User: An exposed loop valine on PreQ(1) synthase sits ringed by side chains from a helical minibinder. How do changes to that binder fare?

Target: MDFLQRRGYLAVSPNPDPAKEYVATIEGKMDTGKIDVALRYVPDRDILDPGSFAAYLDVLGGMAWDSLEKAAVTIIDDINNEVVPRWARVVLSTKEGGTGYRHSVLLEDRQPKWANPALINRLKLH

Starting binder: SEKMYELRWAGFYYIQVQVADNKKEYGLTEEQAQQMKNKADLELENFMADNAYSEKSLETLTAELQAKLDGVFADYIAEVKANN

Computed backbone of the complex, before any changes:
């Protein structure tokens, strides 16, 4: 599946109040529940439909990934392109089910001229 | 580079705004707006690749990108009108 097809699963709608700076959080799973995904973002013009993000993760879980890092990079790039948030953080985590380790990847990105360290510092890690 | 990072974000934002504005102005369906966005997204990726090592200023590259995207939007709108 090319990037246009997978990105088409992400549905957005207008931000109800662009004058407010708030964090929206969507948590989901991919790869038949083996990978936990947490998306946090500060909306600009658009908000992401949570159900569409879940469908998007199902599509990604059906693909072959070279690494958890590549999957995480793909997700944040698609979010940046489709939602265009002021700030976003994506965390992917594997479950410890018999593998002998847990593996997590955190990626964070923002519009170049946006900053709100007070807001971001109040977030829980995950 | 920082210049290319800023250019890509300028592109994301411009496409978001222009797709919304064109959808409203020309009464596009959700499917048509998505098709137009897909064409613009492809143009953005091609533009970024073509200019990855350009020495042109951010201001110049931004103007050139917007002009190419405007062409994509205009072409798509013309196609929609021709099919109606």
């Amino acid at each position: 599946m090319d990037f246009l097809q997978r990105r088409g699963y992400l549905a957005v709608s207008p931000n109800p109040d662009p004058a407010k700076e708030y964090v929206a959080t969507i948590e989901g799973k991919m790869d038949t529940g083996k990978i936990d995904v947490a998306l946090r973002y500060v909306p600009d013009r658009d908000i992401l439909d949570p159900g569409s993000f879940a469908a998007y993760l199902d599509v990604l879980g059906g693909m072959a990934w070279d690494s958890l890092e590549k999957a995480a990079v793909t997700i944040i790039d698609d979010i940046n392109n489709e939602v265009v948030p002021r700030w976003a953080r994506v965390v992917l985590s594997t479950k410890e089910g018999g593998t002998g380790y847990r593996h997590s990847v955190l990626l964070e990105d923002r519009q170049p001229k946006w900053a709100n360290p007070a807001l971001i510092n109040r977030l829980k890690l995950h | 580079s920082e210049k290319m990072y800023e250019l890509r974000w300028a592109g994301f934002y411009y496409i978001q705004v222009q797709v919304a504005d064109n959808k409203k102005e020309y009464g596009l369906t959700e499917e048509q707006a998505q098709q137009m966005k897909n064409k613009a997204d492809l143009e953005l990726e091609n533009f970024m690749a073509d200019n990855a090592y350009s020495e042109k200023s951010l201001e110049t590259l931004t103007a050139e990108l917007q002009a190419k995207l405007d062409g994509v939007f205009a072409d798509y709108i013309a196609e929609v009108k021709a099919n109606n």

Expert: The structures and binding outcomes here all come from prediction, not measurement. That valine is the target's Val84. Every swap is in the binder, and each mutant is compared with the template, the best design so far.

User: What about glutamate 6 to glutamine? The glutamate rests against the target's Pro112.

Expert: The modelled interaction is essentially unchanged. Glutamine keeps that contact, so the charge seems unimportant.

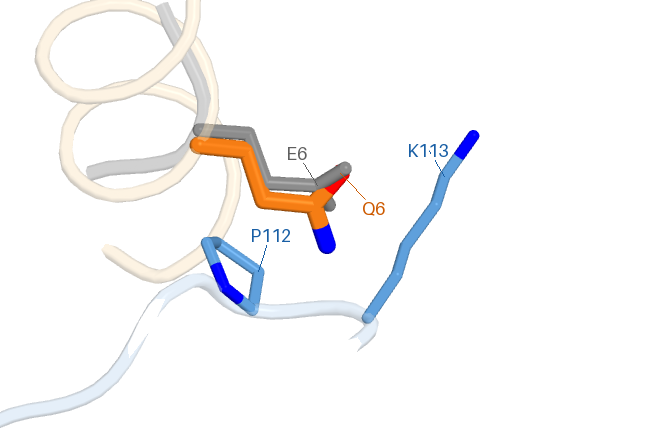
Glutamate 6 to glutamine near the target's Pro112 and Lys113, with the old side chain gray, the new orange and target residues blue. Throughout, dashed lines are the polar contacts of just the one model drawn; the text follows the consensus of the predictions, so the two can differ.

User: And lysine 37 to methionine? The lysine hydrogen-bonds to the target's Asn81 and forms a salt bridge with its Glu82.

Expert: The calculation disfavors it. Methionine only grazes Glu82. The binder's Asp41 picks up a bond to Asn81, but that apparently cannot replace the charged amine.

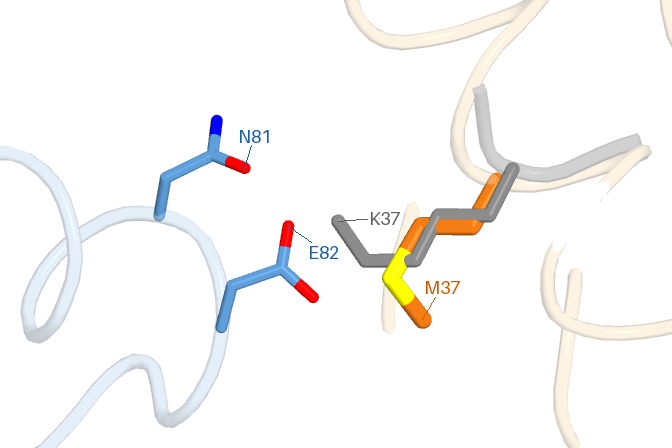
Lysine 37 to methionine beside the target's Asn81 and Glu82.

User: Valine 17 to asparagine with asparagine 38 to glutamate? The originals touch the target's Arg45 and Leu4, respectively.

Expert: The modelled interaction gets weaker. Asn17 hydrogen-bonds to Arg45 and Glu38 still meets Leu4, but the binder's Trp9 and Tyr13 lose some packing. Either swap could be responsible.

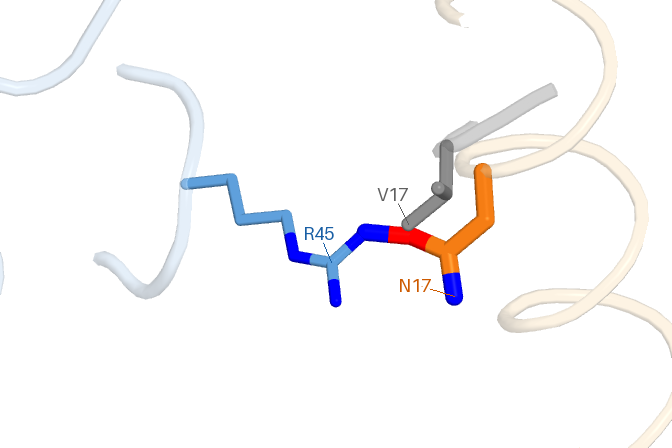
Valine 17 to asparagine beside the target's Arg45.

User: Tyrosine 5 to lysine? The tyrosine hydrogen-bonds to the target's Asp109 and Arg110 backbone, and leans on Pro112.

Expert: The prediction hardly moves. Lysine forms a salt bridge with Asp109 and gives up the other contacts, probably an even trade.

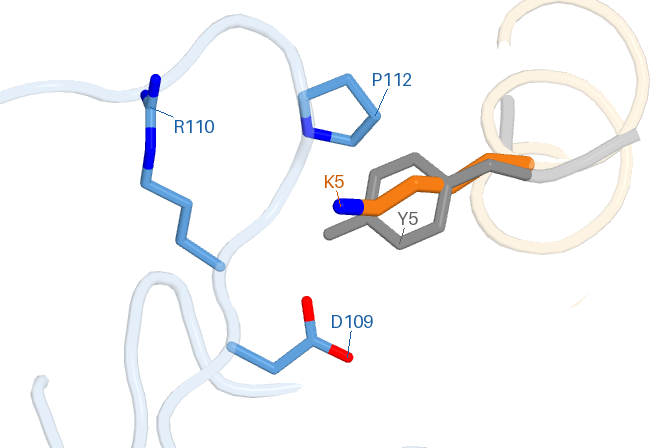
Tyrosine 5 to lysine near the target's Asp109, Arg110 and Pro112.

User: Aspartate 41 to leucine? The aspartate lies near a like charge, the target's Glu82.

Expert: This mutant is disfavored by the calculation. Leucine packs against Asn81, while the binder's Lys37 shifts its hydrogen bond from Asn81 to the Glu82 backbone and the first helix loses some packing. Those disturbances may outweigh any relief from repulsion.

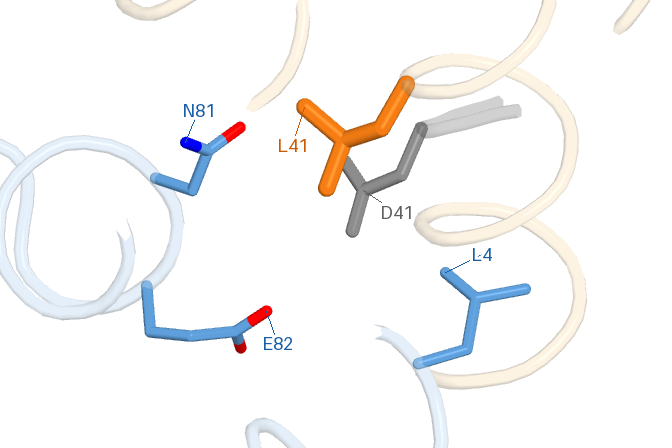
Aspartate 41 to leucine near the target's Leu4, Asn81 and Glu82.

User: Tyrosine 5 to arginine, replacing that same ring by the target's Asp109, Arg110 and Pro112?

Expert: The modelled interaction gets stronger, and this becomes the template. Arginine forms the Asp109 salt bridge and also keeps the Arg110 backbone bond. Its broad guanidinium group likely serves both partners, where lysine serves only one.

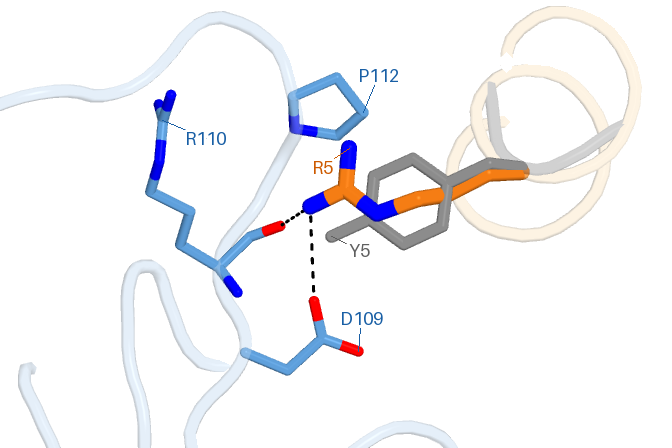
Tyrosine 5 to arginine near the target's Asp109, Arg110 and Pro112.

User: Aspartate 41 to leucine plus glutamate 45 to methionine? The aspartate neighbors the target's Glu82, and the glutamate lies against its Phe3.

Expert: The calculation strongly disfavors the pair. Leu41 meets Asn81 and Met45 keeps the Phe3 contact, but the binder's Lys37 again loses its Asn81 bond. Leucine probably contributes, given its earlier result; methionine's share is unclear.

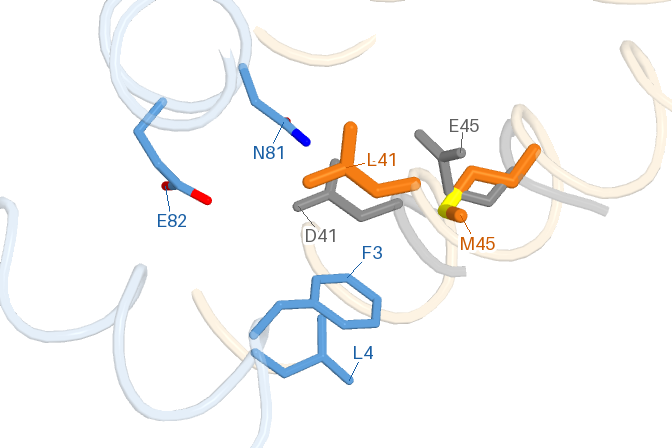
Aspartate 41 to leucine and glutamate 45 to methionine near the target's Phe3, Leu4, Asn81 and Glu82.

User: Tryptophan 9 to serine? The ring spreads over the target's Asn80, Val84, Pro85 and the stretch from Asp109 to Pro112.

Expert: The modelled interaction gets far weaker, and the binder can no longer be placed reliably. Serine is presumably too small to cover that surface.

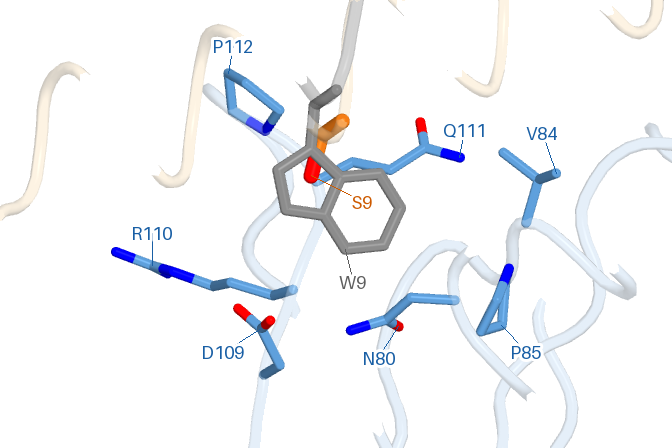
Tryptophan 9 to serine amid the target's Asn80, Val84, Pro85 and Asp109 to Pro112.

User: Glutamine 34 to methionine? The glutamine has no lasting hold on the target.

Expert: The calculation is indifferent. Methionine finds no steady partner either.

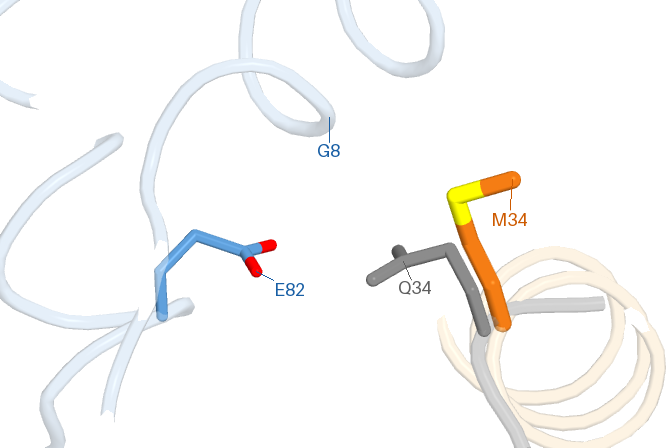
Glutamine 34 to methionine near the target's Gly8 and Glu82.

User: Phenylalanine 12 to tyrosine with glutamine 34 to arginine? The phenylalanine covers the target's Asn80, Asn81 and Val84; the glutamine is unengaged.

Expert: This mutant is strongly favored by the calculation and becomes the template. Tyr12 keeps the ring's contacts, Arg34 forms a salt bridge with the target's Glu82, and the binder's Asp41 gains a hydrogen bond to Asn81. The extra charge pairing plausibly helps, but the credit cannot be divided between the swaps.

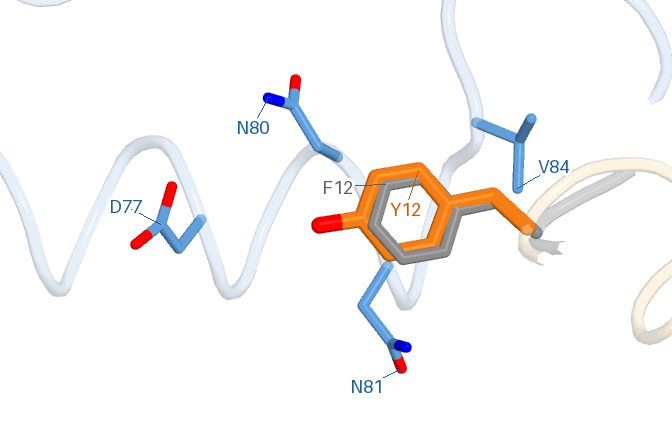
Phenylalanine 12 to tyrosine near the target's Asp77, Asn80, Asn81 and Val84.

User: Glutamate 2 to isoleucine with aspartate 41 to glutamate? The first just brushes the target's Pro112; the second now bonds to Asn81, close to Glu82.

Expert: Here the modelled interaction gets much weaker. Ile2 makes no steady contact. Glu41 reaches the target's Leu4 and forms a salt bridge with Arg7, yet stays near Glu82, and neither it nor the binder's Lys37 hydrogen-bonds to Asn81. Losing those bonds may be the cost, though the isoleucine could also matter.

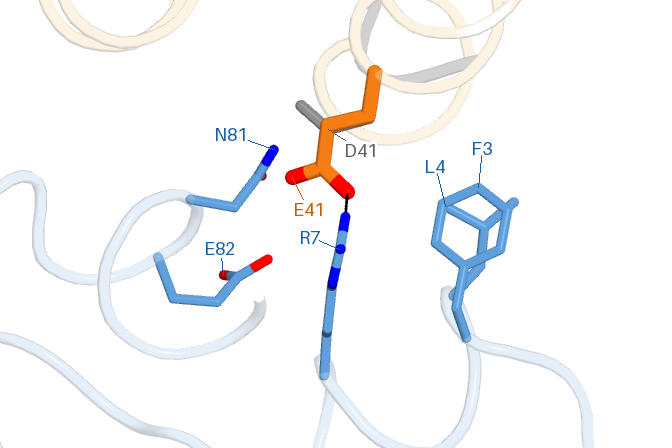
Aspartate 41 to glutamate near the target's Phe3, Leu4, Arg7, Asn81 and Glu82.

User: Leucine 69 to valine, on the third helix and off the interface?

Expert: The modelled interaction holds steady. Valine is likewise out of reach of the target.

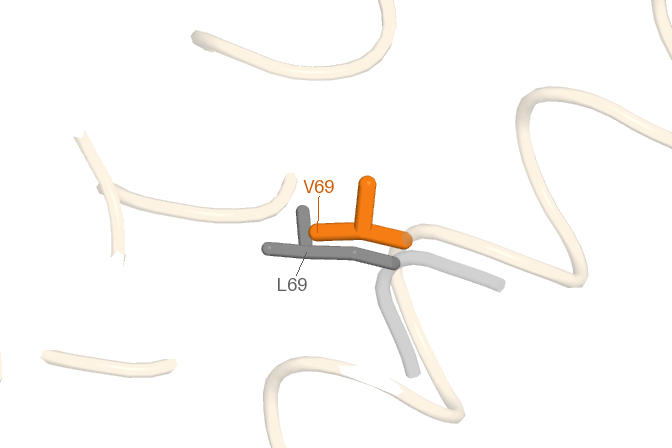
Leucine 69 to valine, with no target residue close enough to show.

User: Lysine 39 to serine? This second-helix lysine has no target partner.

Expert: It is neither favored nor disfavored. Serine has no partner either, and the charge seems dispensable.

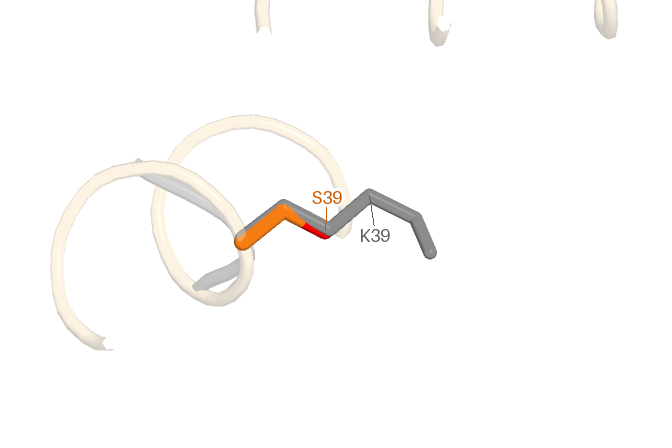
Lysine 39 to serine, with no target residue nearby.

User: Glutamate 6 to glutamine with tyrosine 14 to histidine? Only the glutamate touches the target, at Pro112.

Expert: The calculation sees little difference. Gln6 stays on Pro112 and His14 stays unengaged. The binder's Tyr13 slips off Val84, apparently at little cost.

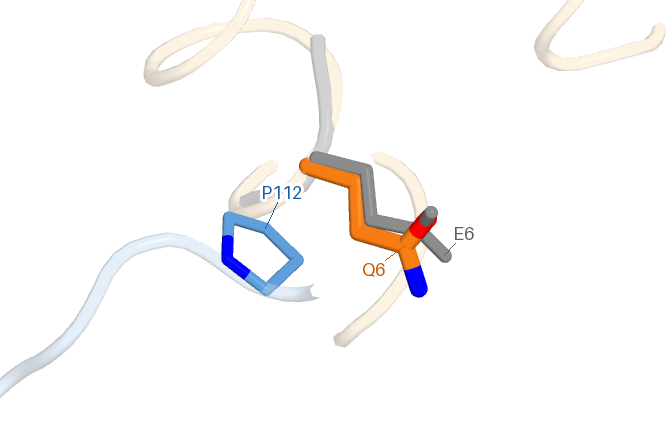
Glutamate 6 to glutamine beside the target's Pro112.

User: Aspartate 41 to asparagine with glutamate 45 to glutamine? The aspartate bonds to the target's Asn81 near Glu82, and the glutamate contacts Phe3.

Expert: A weaker modelled interaction results. The amides keep the Asn81 and Phe3 contacts, but the binder's Lys37 trades Asn81 for the Glu82 backbone. Aspartate's charge may help position that lysine, though this pair does not isolate the effect.

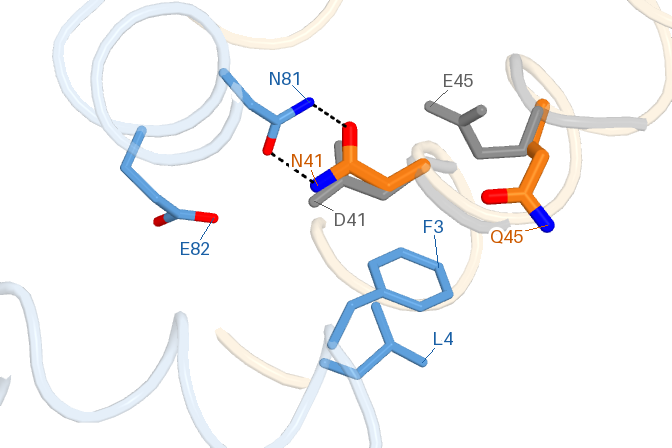
Aspartate 41 to asparagine and glutamate 45 to glutamine near the target's Phe3, Leu4, Asn81 and Glu82.

User: Arginine 34 to tyrosine? The arginine pairs with the target's Glu82.

Expert: The swap is disfavored by the calculation. Tyrosine lies against the target's Gly8 and bonds to its backbone, but the salt bridge is gone. Together with methionine's lack of effect, this suggests that positive charge is what helps here.

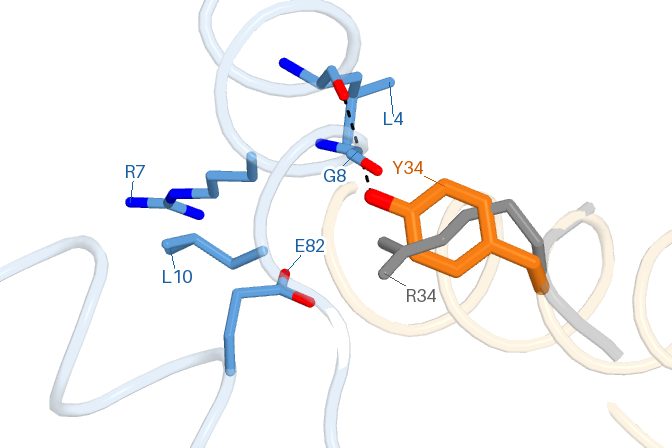
Arginine 34 to tyrosine near the target's Leu4, Arg7, Gly8, Leu10 and Glu82.

User: Glutamine 16 to asparagine with glutamate 45 to glycine? The glutamine packs against the target's Arg45 and Val84 and bonds to Asp46 and the Val83 backbone; the glutamate touches Phe3.

Expert: The modelled interaction stays about level. Asn16 loses the Val83 bond but hydrogen-bonds to Arg45 and Asp46 and still meets Val84. Gly45 leaves Phe3, while the binder's Arg5 gains contact with Pro112. A shorter amide seems adequate, although the swaps could offset each other.

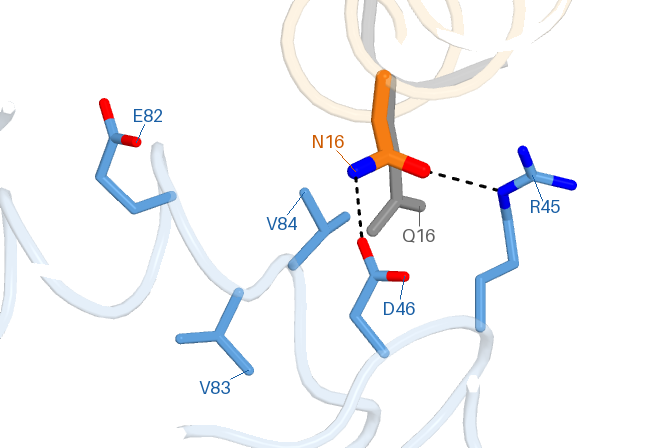
Glutamine 16 to asparagine near the target's Arg45, Asp46, Glu82, Val83 and Val84.

User: Threonine 62 to isoleucine, at a third-helix position clear of the target?

Expert: No real change is predicted. Isoleucine also sits too far away to engage.

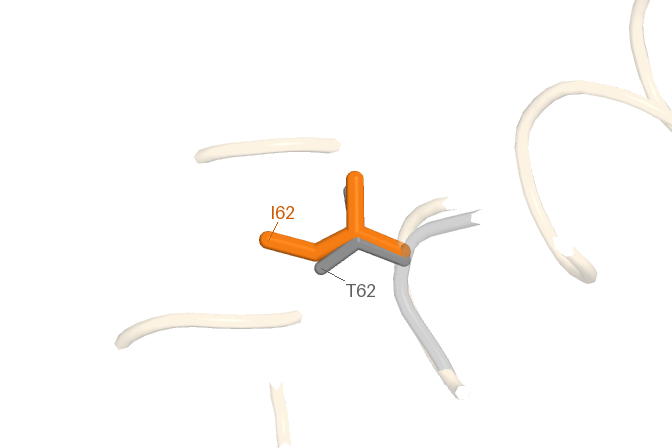
Threonine 62 to isoleucine, with no target residue within range.

User: Which design comes out best, and what does this target want?

Expert: The best carries tyrosine 5 to arginine, phenylalanine 12 to tyrosine and glutamine 34 to arginine. Its modelled interaction is far stronger than the starting binder's, and its interface is confidently predicted.

Final binder: SEKMRELRWAGYYYIQVQVADNKKEYGLTEEQARQMKNKADLELENFMADNAYSEKSLETLTAELQAKLDGVFADYIAEVKANN

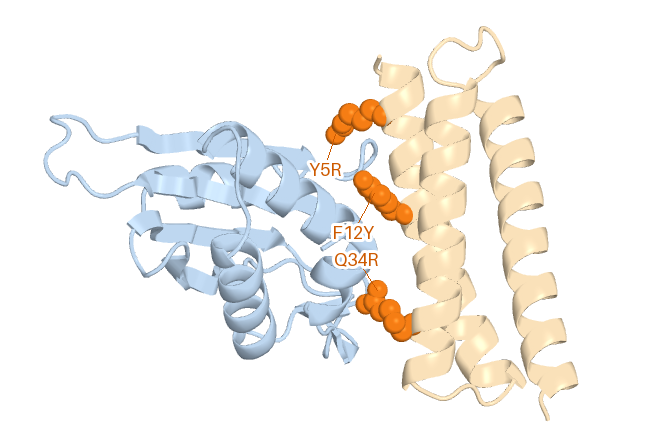
The whole final complex, with the target pale blue, the binder pale orange and the changed side chains as orange spheres.

The predictions favor aromatic rings around the target's Val84, above all the binder's Trp9, with Tyr12 and Tyr13 alongside. They also favor positive side chains facing the target's acids: Arg5 for Asp109 and the neighboring backbone, and Arg34 and Lys37 for Glu82. At binder position 16, either amide appears able to engage the target's Asp46.

The binder's Asp41 is best kept despite the like charge nearby. Every mutant replacing it is disfavored, and each loses the bond from Lys37 to the target's Asn81. The calculations also argue against shrinking Trp9, removing the positive charges at 34 or 37, or combining Asn17 with Glu38. The swaps tried at binder positions 6, 14, 39, 62 and 69 make little predicted difference.